The target is a GNAT family N-acetyltransferase from the Terrabacteria group.

Target sequence: MELVVKPFGDLTPWELYELLRLRVDVFVVEQNCPYPELDGRDPEALHVFLREGDRVLACLRVLPPGTAFPEAALGRVVTRDRGRGLGRRILDAGIQAARERLGAEALTIEAQTYAKGFYEAAGFRQVSQEFLEDGIPHILMRLELGAVPHKEADLCGM

Starting 63-residue minibinder: SIYEKYPRVFEDLYRFMRENPGVSDEDVIEFLRERLKKYPDNPKMRRFIEMMIEEFEKLAKSS

The site is a mostly helical surface where target Trp14, Leu16, Tyr17, Leu20 and Val24 offer nonpolar packing to the binder's first and third helices. Every structure here is a model, and the binding effects are predicted from those models rather than measured.

## Round 1: E55H

Binder Glu55, in helix 3, rests against target Leu20 and the like-charged Asp42. E55H is predicted to strongly disfavor binding. The variant has no reliable placement, so contacts cannot explain why removing an apparent repulsion hurts.

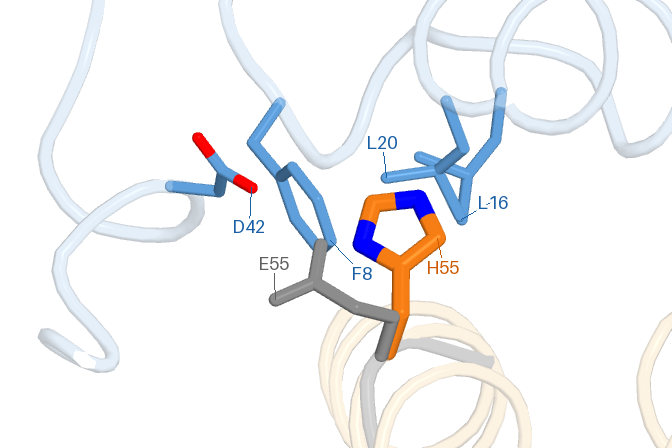
E55H overlaid on the earlier pose, with the old side chain gray, the new one orange, and target Phe8, Leu16, Leu20 and Asp42 blue. In every panel, a dashed line is a polar contact in that particular model; the text follows the consensus of the predictions, so the two can differ.

## Round 2: R18N

Binder Arg18, in helix 1, lies against target Trp14. Per the model, R18N probably lowers affinity. Asparagine only grazes the indole, likely being too short to cover it.

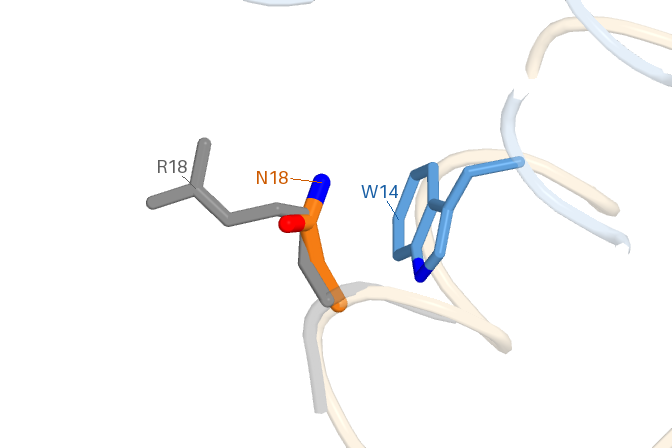
R18N beside target Trp14.

## Round 3: K58E, S63Q

Binder Lys58, in helix 3, contacts target Phe8 and Pro43, while the terminal Ser63 brushes target Gly9. One would expect this variant to bind more tightly, and it becomes the running best. Both new residues keep those contacts, and binder Ser62 settles against target Gly9. That may help, though neither edit is tested alone.

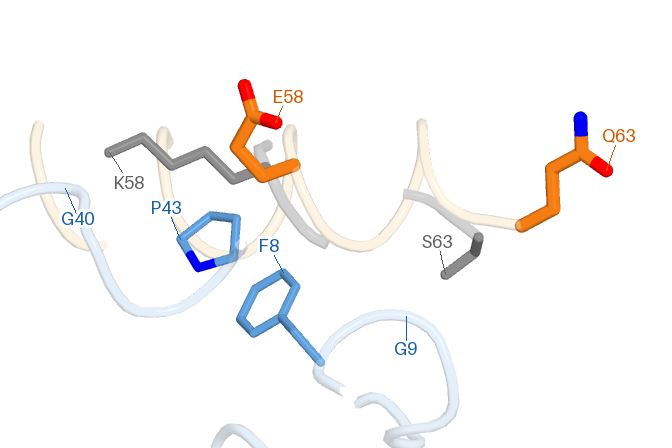
K58E and S63Q near target Phe8, Gly9 and Pro43.

## Round 4: I2V, E58W, L59F

Binder Ile2 has no steady partner, Glu58 meets target Phe8 and Pro43, and neighboring Leu59 nestles among target Phe8, Gly9, Leu11 and Leu16. Together the edits strongly disfavor modelled binding. Trp58 loses target Phe8, Phe59 trades target Gly9 for Thr12 and Pro13, and packing elsewhere thins. The larger rings may shift the helix.

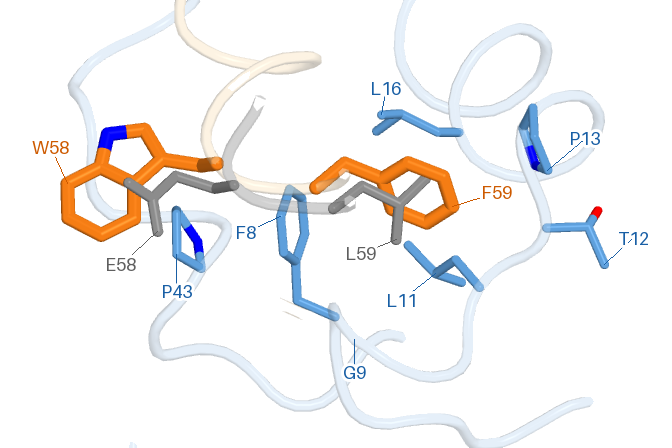
L59F and E58W near target Phe8, Leu11, Leu16 and Pro43.

## Round 5: F10R, E55F

Binder Phe10, in helix 1, contacts target Tyr17, Leu20, Arg21 and Val24, and its backbone hydrogen-bonds to that tyrosine. Binder Glu55 meets target Leu20, Leu38 and Asp42. Per the model, the pair probably lowers affinity sharply. No convincing arrangement emerges. Burying a charge at position 10 could be costly, but replacing Glu55 has already hurt on its own.

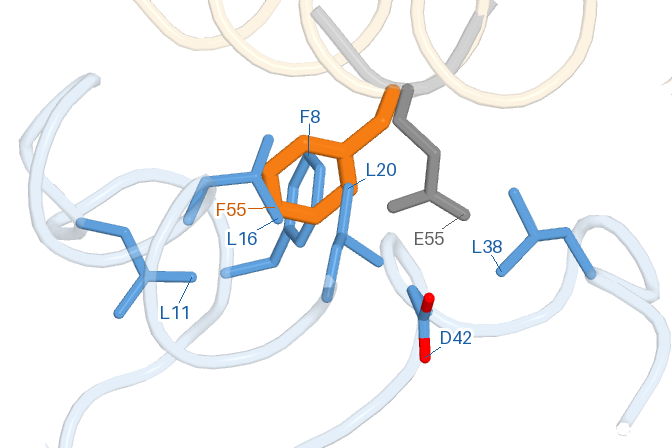
E55F overlaid on the earlier pose, near target Leu20, Leu38 and Asp42.

## Round 6: Y14E

Binder Tyr14, in helix 1, leans on target Trp14 and Tyr17. Y14E is expected to bind more tightly than the running best and is carried forward. Glutamate keeps that packing, hydrogen-bonds to target Tyr17 and forms a salt bridge with target Arg55, while binder Arg18 pairs with target Asp54. These gains apparently outweigh having Glu14 near target Glu18 and Arg18 near target Arg55.

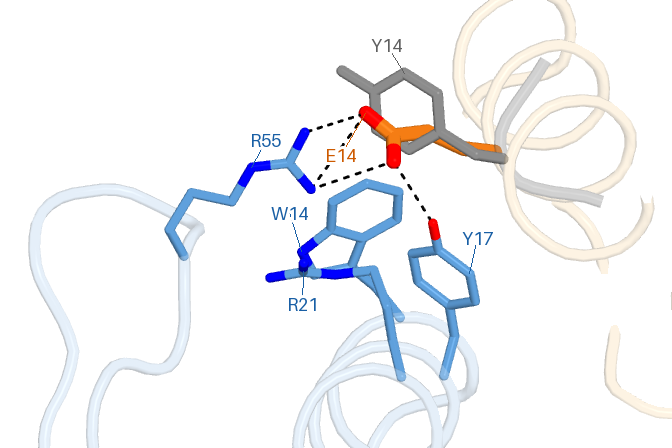
Y14E among target Trp14, Tyr17, Arg21 and Arg55.

## Round 7: M17L, F56Y

Binder Met17, in helix 1, covers target Pro13, Trp14 and Tyr17. Binder Phe56, in helix 3, covers target Pro13, Leu16 and Tyr17. The edits are predicted to disfavor binding. Leu17 loses the proline, Tyr56 hydrogen-bonds to the target backbone but gives up packing against Tyr17, and binder Phe10 loses its hydrogen bond. The new polar contacts may not repay the disturbed fit.

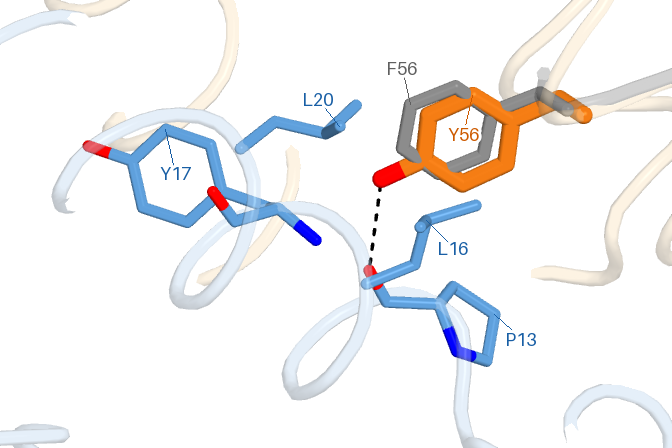
F56Y near target Pro13, Leu16 and Tyr17.

## Round 8: Y3R, V23A, E55A

Binder Tyr3, in helix 1, touches target Val28, loop residue Val23 skims target Pro13, and Glu55 meets target Leu20, Leu38 and Asp42. Per the model, this set probably lowers affinity. Arg3 and Ala55 make only glancing contacts, and Ala23 makes no steady one. Lost packing is a plausible cause.

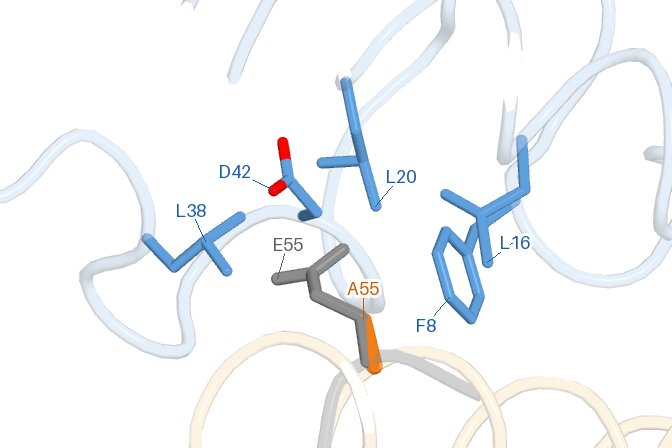
E55A near target Leu20, Leu38 and Asp42.

## Round 9: F10K, L13I, M51L

Binder Phe10 and Leu13 share target Tyr17, while binder Met51, in helix 3, touches target Leu38. One would expect this variant to bind far more weakly than the running best. It cannot be placed reliably. A charge facing target Leu20 and Val24 is again a suspect, though the other edits may contribute.

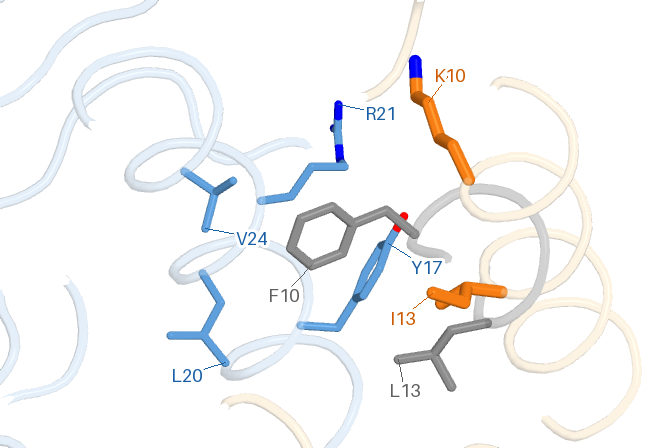
F10K and L13I with target Tyr17, Leu20, Arg21 and Val24.

## Round 10: E14Q, F56Y

Binder Glu14 bonds with target Tyr17 and Arg55, and binder Phe56 sits on target Pro13, Leu16 and Tyr17. These edits strongly disfavor computed binding. Gln14 keeps its packing but loses both polar bonds, and binder Arg18 parts from target Asp54. Tyr56 behaves as in round 7, so the steeper drop hints that the charge at 14 matters.

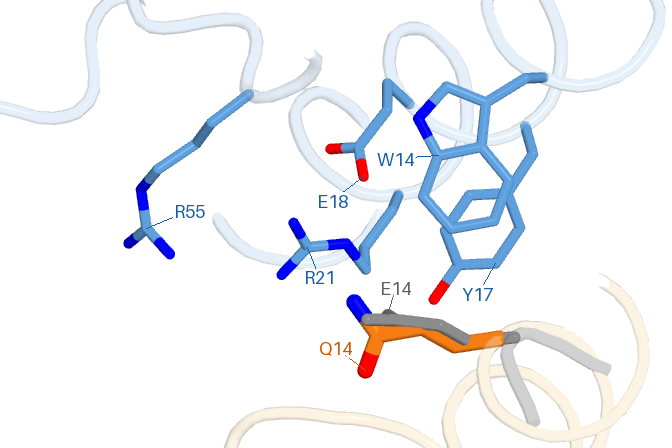
E14Q among target Trp14, Tyr17, Glu18 and Arg55.

## Round 11: Y3R, Y6I, P7G

In helix 1, binder Tyr3 touches target Val28, Tyr6 touches target Val24 and Val28, and Pro7 has no steady partner. Per the model, the trio probably boosts affinity, giving a new running best. Arg3 keeps its valine contact, Ile6 moves to target Pro34, and Gly7 stays unengaged. Binder Phe48 also gains Pro34, and binder Met52 reaches target Leu20, suggesting that the binder reseats. No single edit can take the credit.

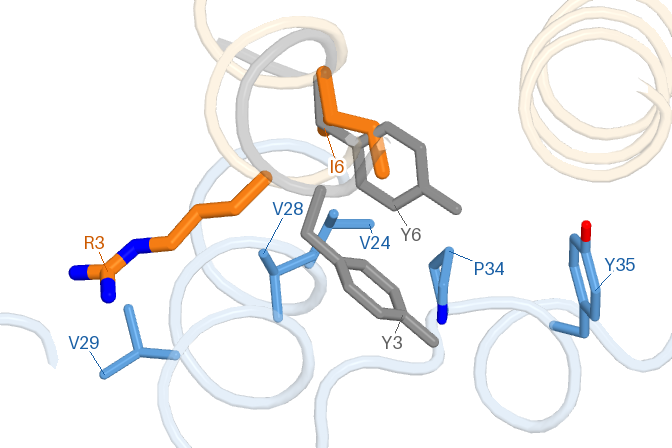
Y6I and Y3R near target Val24, Val28 and Pro34.

## Round 12: S24T

Binder Ser24, in a loop, grazes target Pro13. S24T is expected to bind about as tightly as the running best and is not kept. Threonine stays just as peripheral, so its extra methyl likely has little to do.

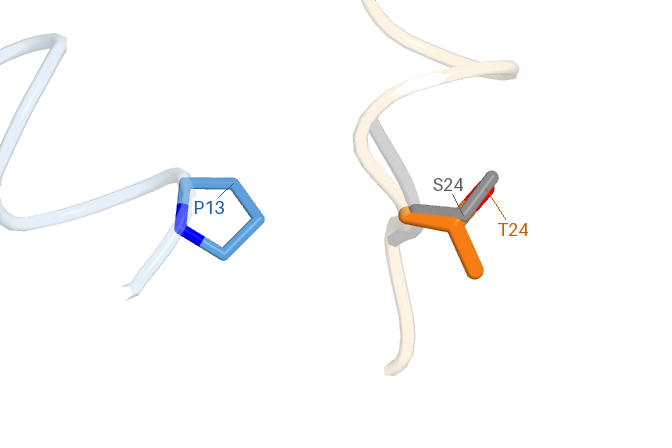
S24T beside target Pro13.

## Round 13: E11D, M51F, S62A

Binder Glu11 lacks a steady contact, Met51 lies on target Tyr35 and Leu38, and Ser62 brushes target Phe8 and Gly9. The set has a roughly neutral predicted influence on binding and is dropped. Asp11 forms a salt bridge with target Arg21, Phe51 meets target Leu20, Pro36 and Leu38, and Ala62 remains marginal. Lost packing elsewhere, including on target Pro34, may cancel the gains.

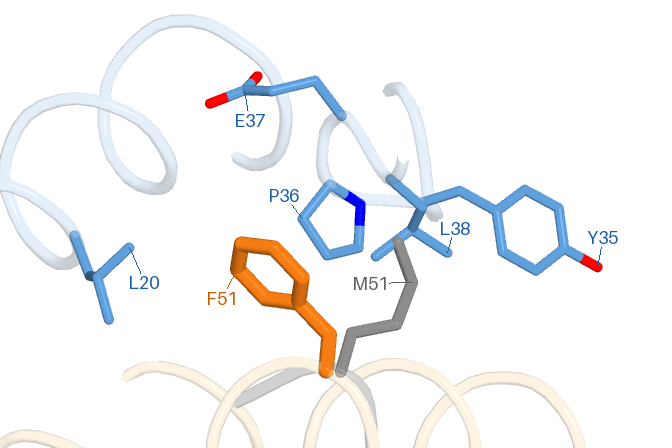
M51F near target Leu20, Tyr35, Pro36 and Leu38.

## Round 14: F10V

Binder Phe10 spans target Tyr17, Leu20, Arg21 and Val24. Per the model, F10V probably leaves affinity about the same, and phenylalanine stays. Valine retains only the packing on Tyr17 and Arg21. The contacts do not explain this tolerance, but nonpolar character may matter more here than size.

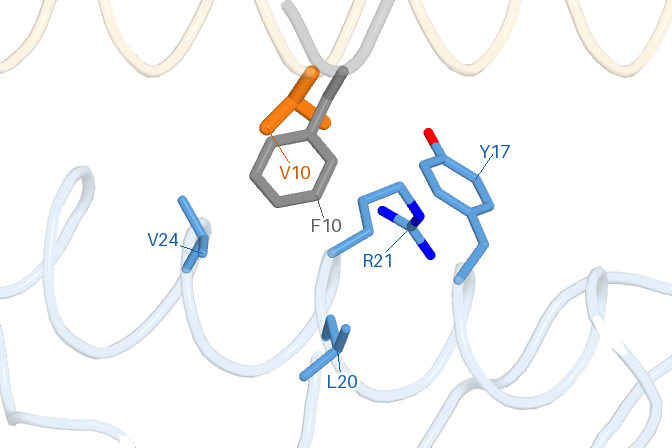
F10V among target Tyr17, Leu20, Arg21 and Val24.

## Round 15: R3Y, E14F, V23M

Binder Arg3 touches target Val28, Glu14 bonds with target Tyr17 and Arg55, and Val23 skims target Pro13. One would expect this variant to bind much more weakly. No dependable complex emerges. Phenylalanine cannot make glutamate's polar bonds, a plausible cause that this combination does not isolate.

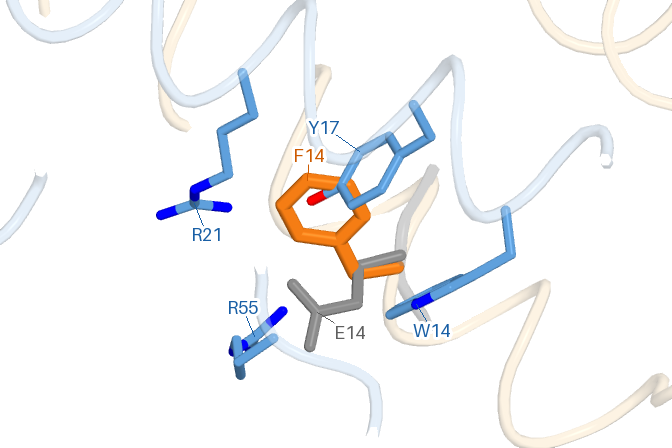
E14F overlaid on the earlier pose, near target Trp14, Tyr17 and Arg55.

## Round 16: M17W, F56I, L59W

Binder Met17 and Phe56 share target Pro13 and Tyr17, while binder Leu59 sits by target Phe8, Gly9, Leu11 and Leu16. The edits are predicted to disfavor binding heavily. Trp17 loses target Trp14, Ile56 hardly reaches target Leu16, and binder Arg18 loses its salt bridge. Trp59 hydrogen-bonds to the backbone of target Leu11, apparently too little to offset the poorer fit.

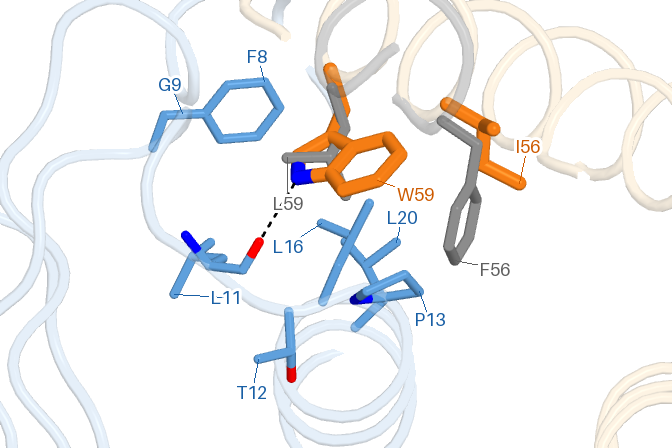
L59W and F56I near target Phe8, Leu11, Pro13 and Leu16.

## Round 17: E11W

Binder Glu11, in helix 1, has no lasting target contact. Per the model, E11W probably does little to affinity, and it is not kept. Tryptophan finds no partner either, so its large surface presumably goes unused.

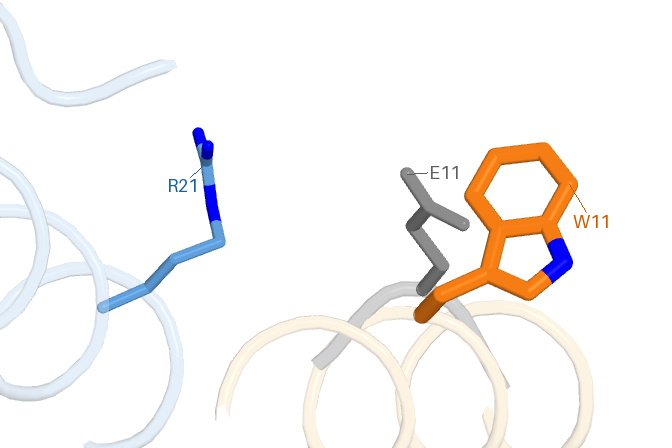
E11W near target Arg21.

## Round 18: D25P, K44R, K61A

Binder Asp25, in helix 2, grazes target Pro13. In helix 3, Lys44 rests on target Tyr35 and Lys61 has no steady partner. This variant is expected to bind about as tightly as the running best, which stands. Pro25 sits more closely on target Pro13, but Arg44 only brushes target Pro34, and packing on Pro34 and Tyr35 thins, perhaps an even trade.

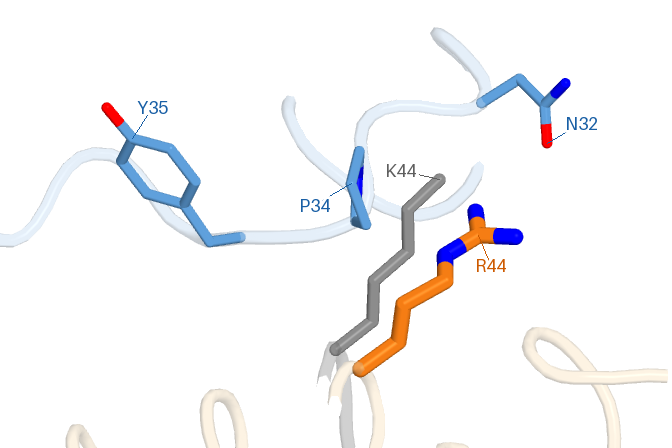
K44R near target Asn32, Pro34 and Tyr35.

## What this target wants

The overall best comes from round 11 and carries Y3R, Y6I, P7G, Y14E, K58E and S63Q. It is predicted to bind far better than the start.

Final sequence: SIREKIGRVFEDLERFMRENPGVSDEDVIEFLRERLKKYPDNPKMRRFIEMMIEEFEELAKSQ

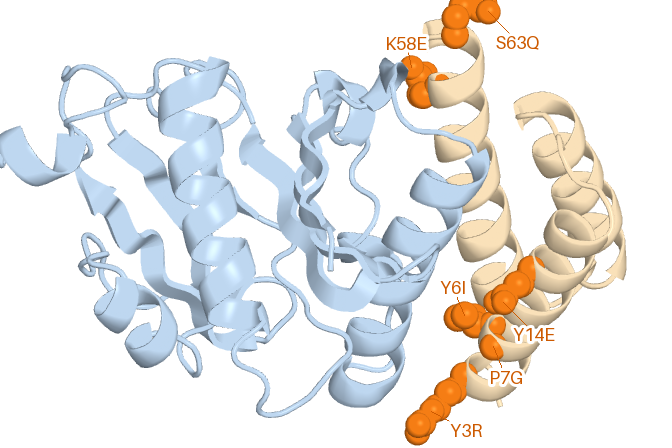
The final complex, with the target pale blue, the binder pale orange and the changed side chains as orange spheres.

The predictions favor a nonpolar core, with binder Phe10, Leu13, Met17, Phe56 and Leu59 covering the target from Phe8 to Val24. Binder Ile6, Phe48 and Met51 extend it onto target Pro34, Tyr35 and Leu38. Position 10 tolerates valine, whereas both variants with a positive charge there fare very badly, albeit alongside other edits.

Around that core, the models prefer glutamate at 14 and a long arginine at 18, matching target Arg55 and Asp54 while lying against Trp14. They also favor keeping binder Glu55, despite nearby target Asp42.

The predictions argue against combinations that put large aromatics at 59 or replace Met17 or Phe56, even when a new hydrogen bond appears. The edits tried at peripheral positions 11 and 24 offer little predicted gain.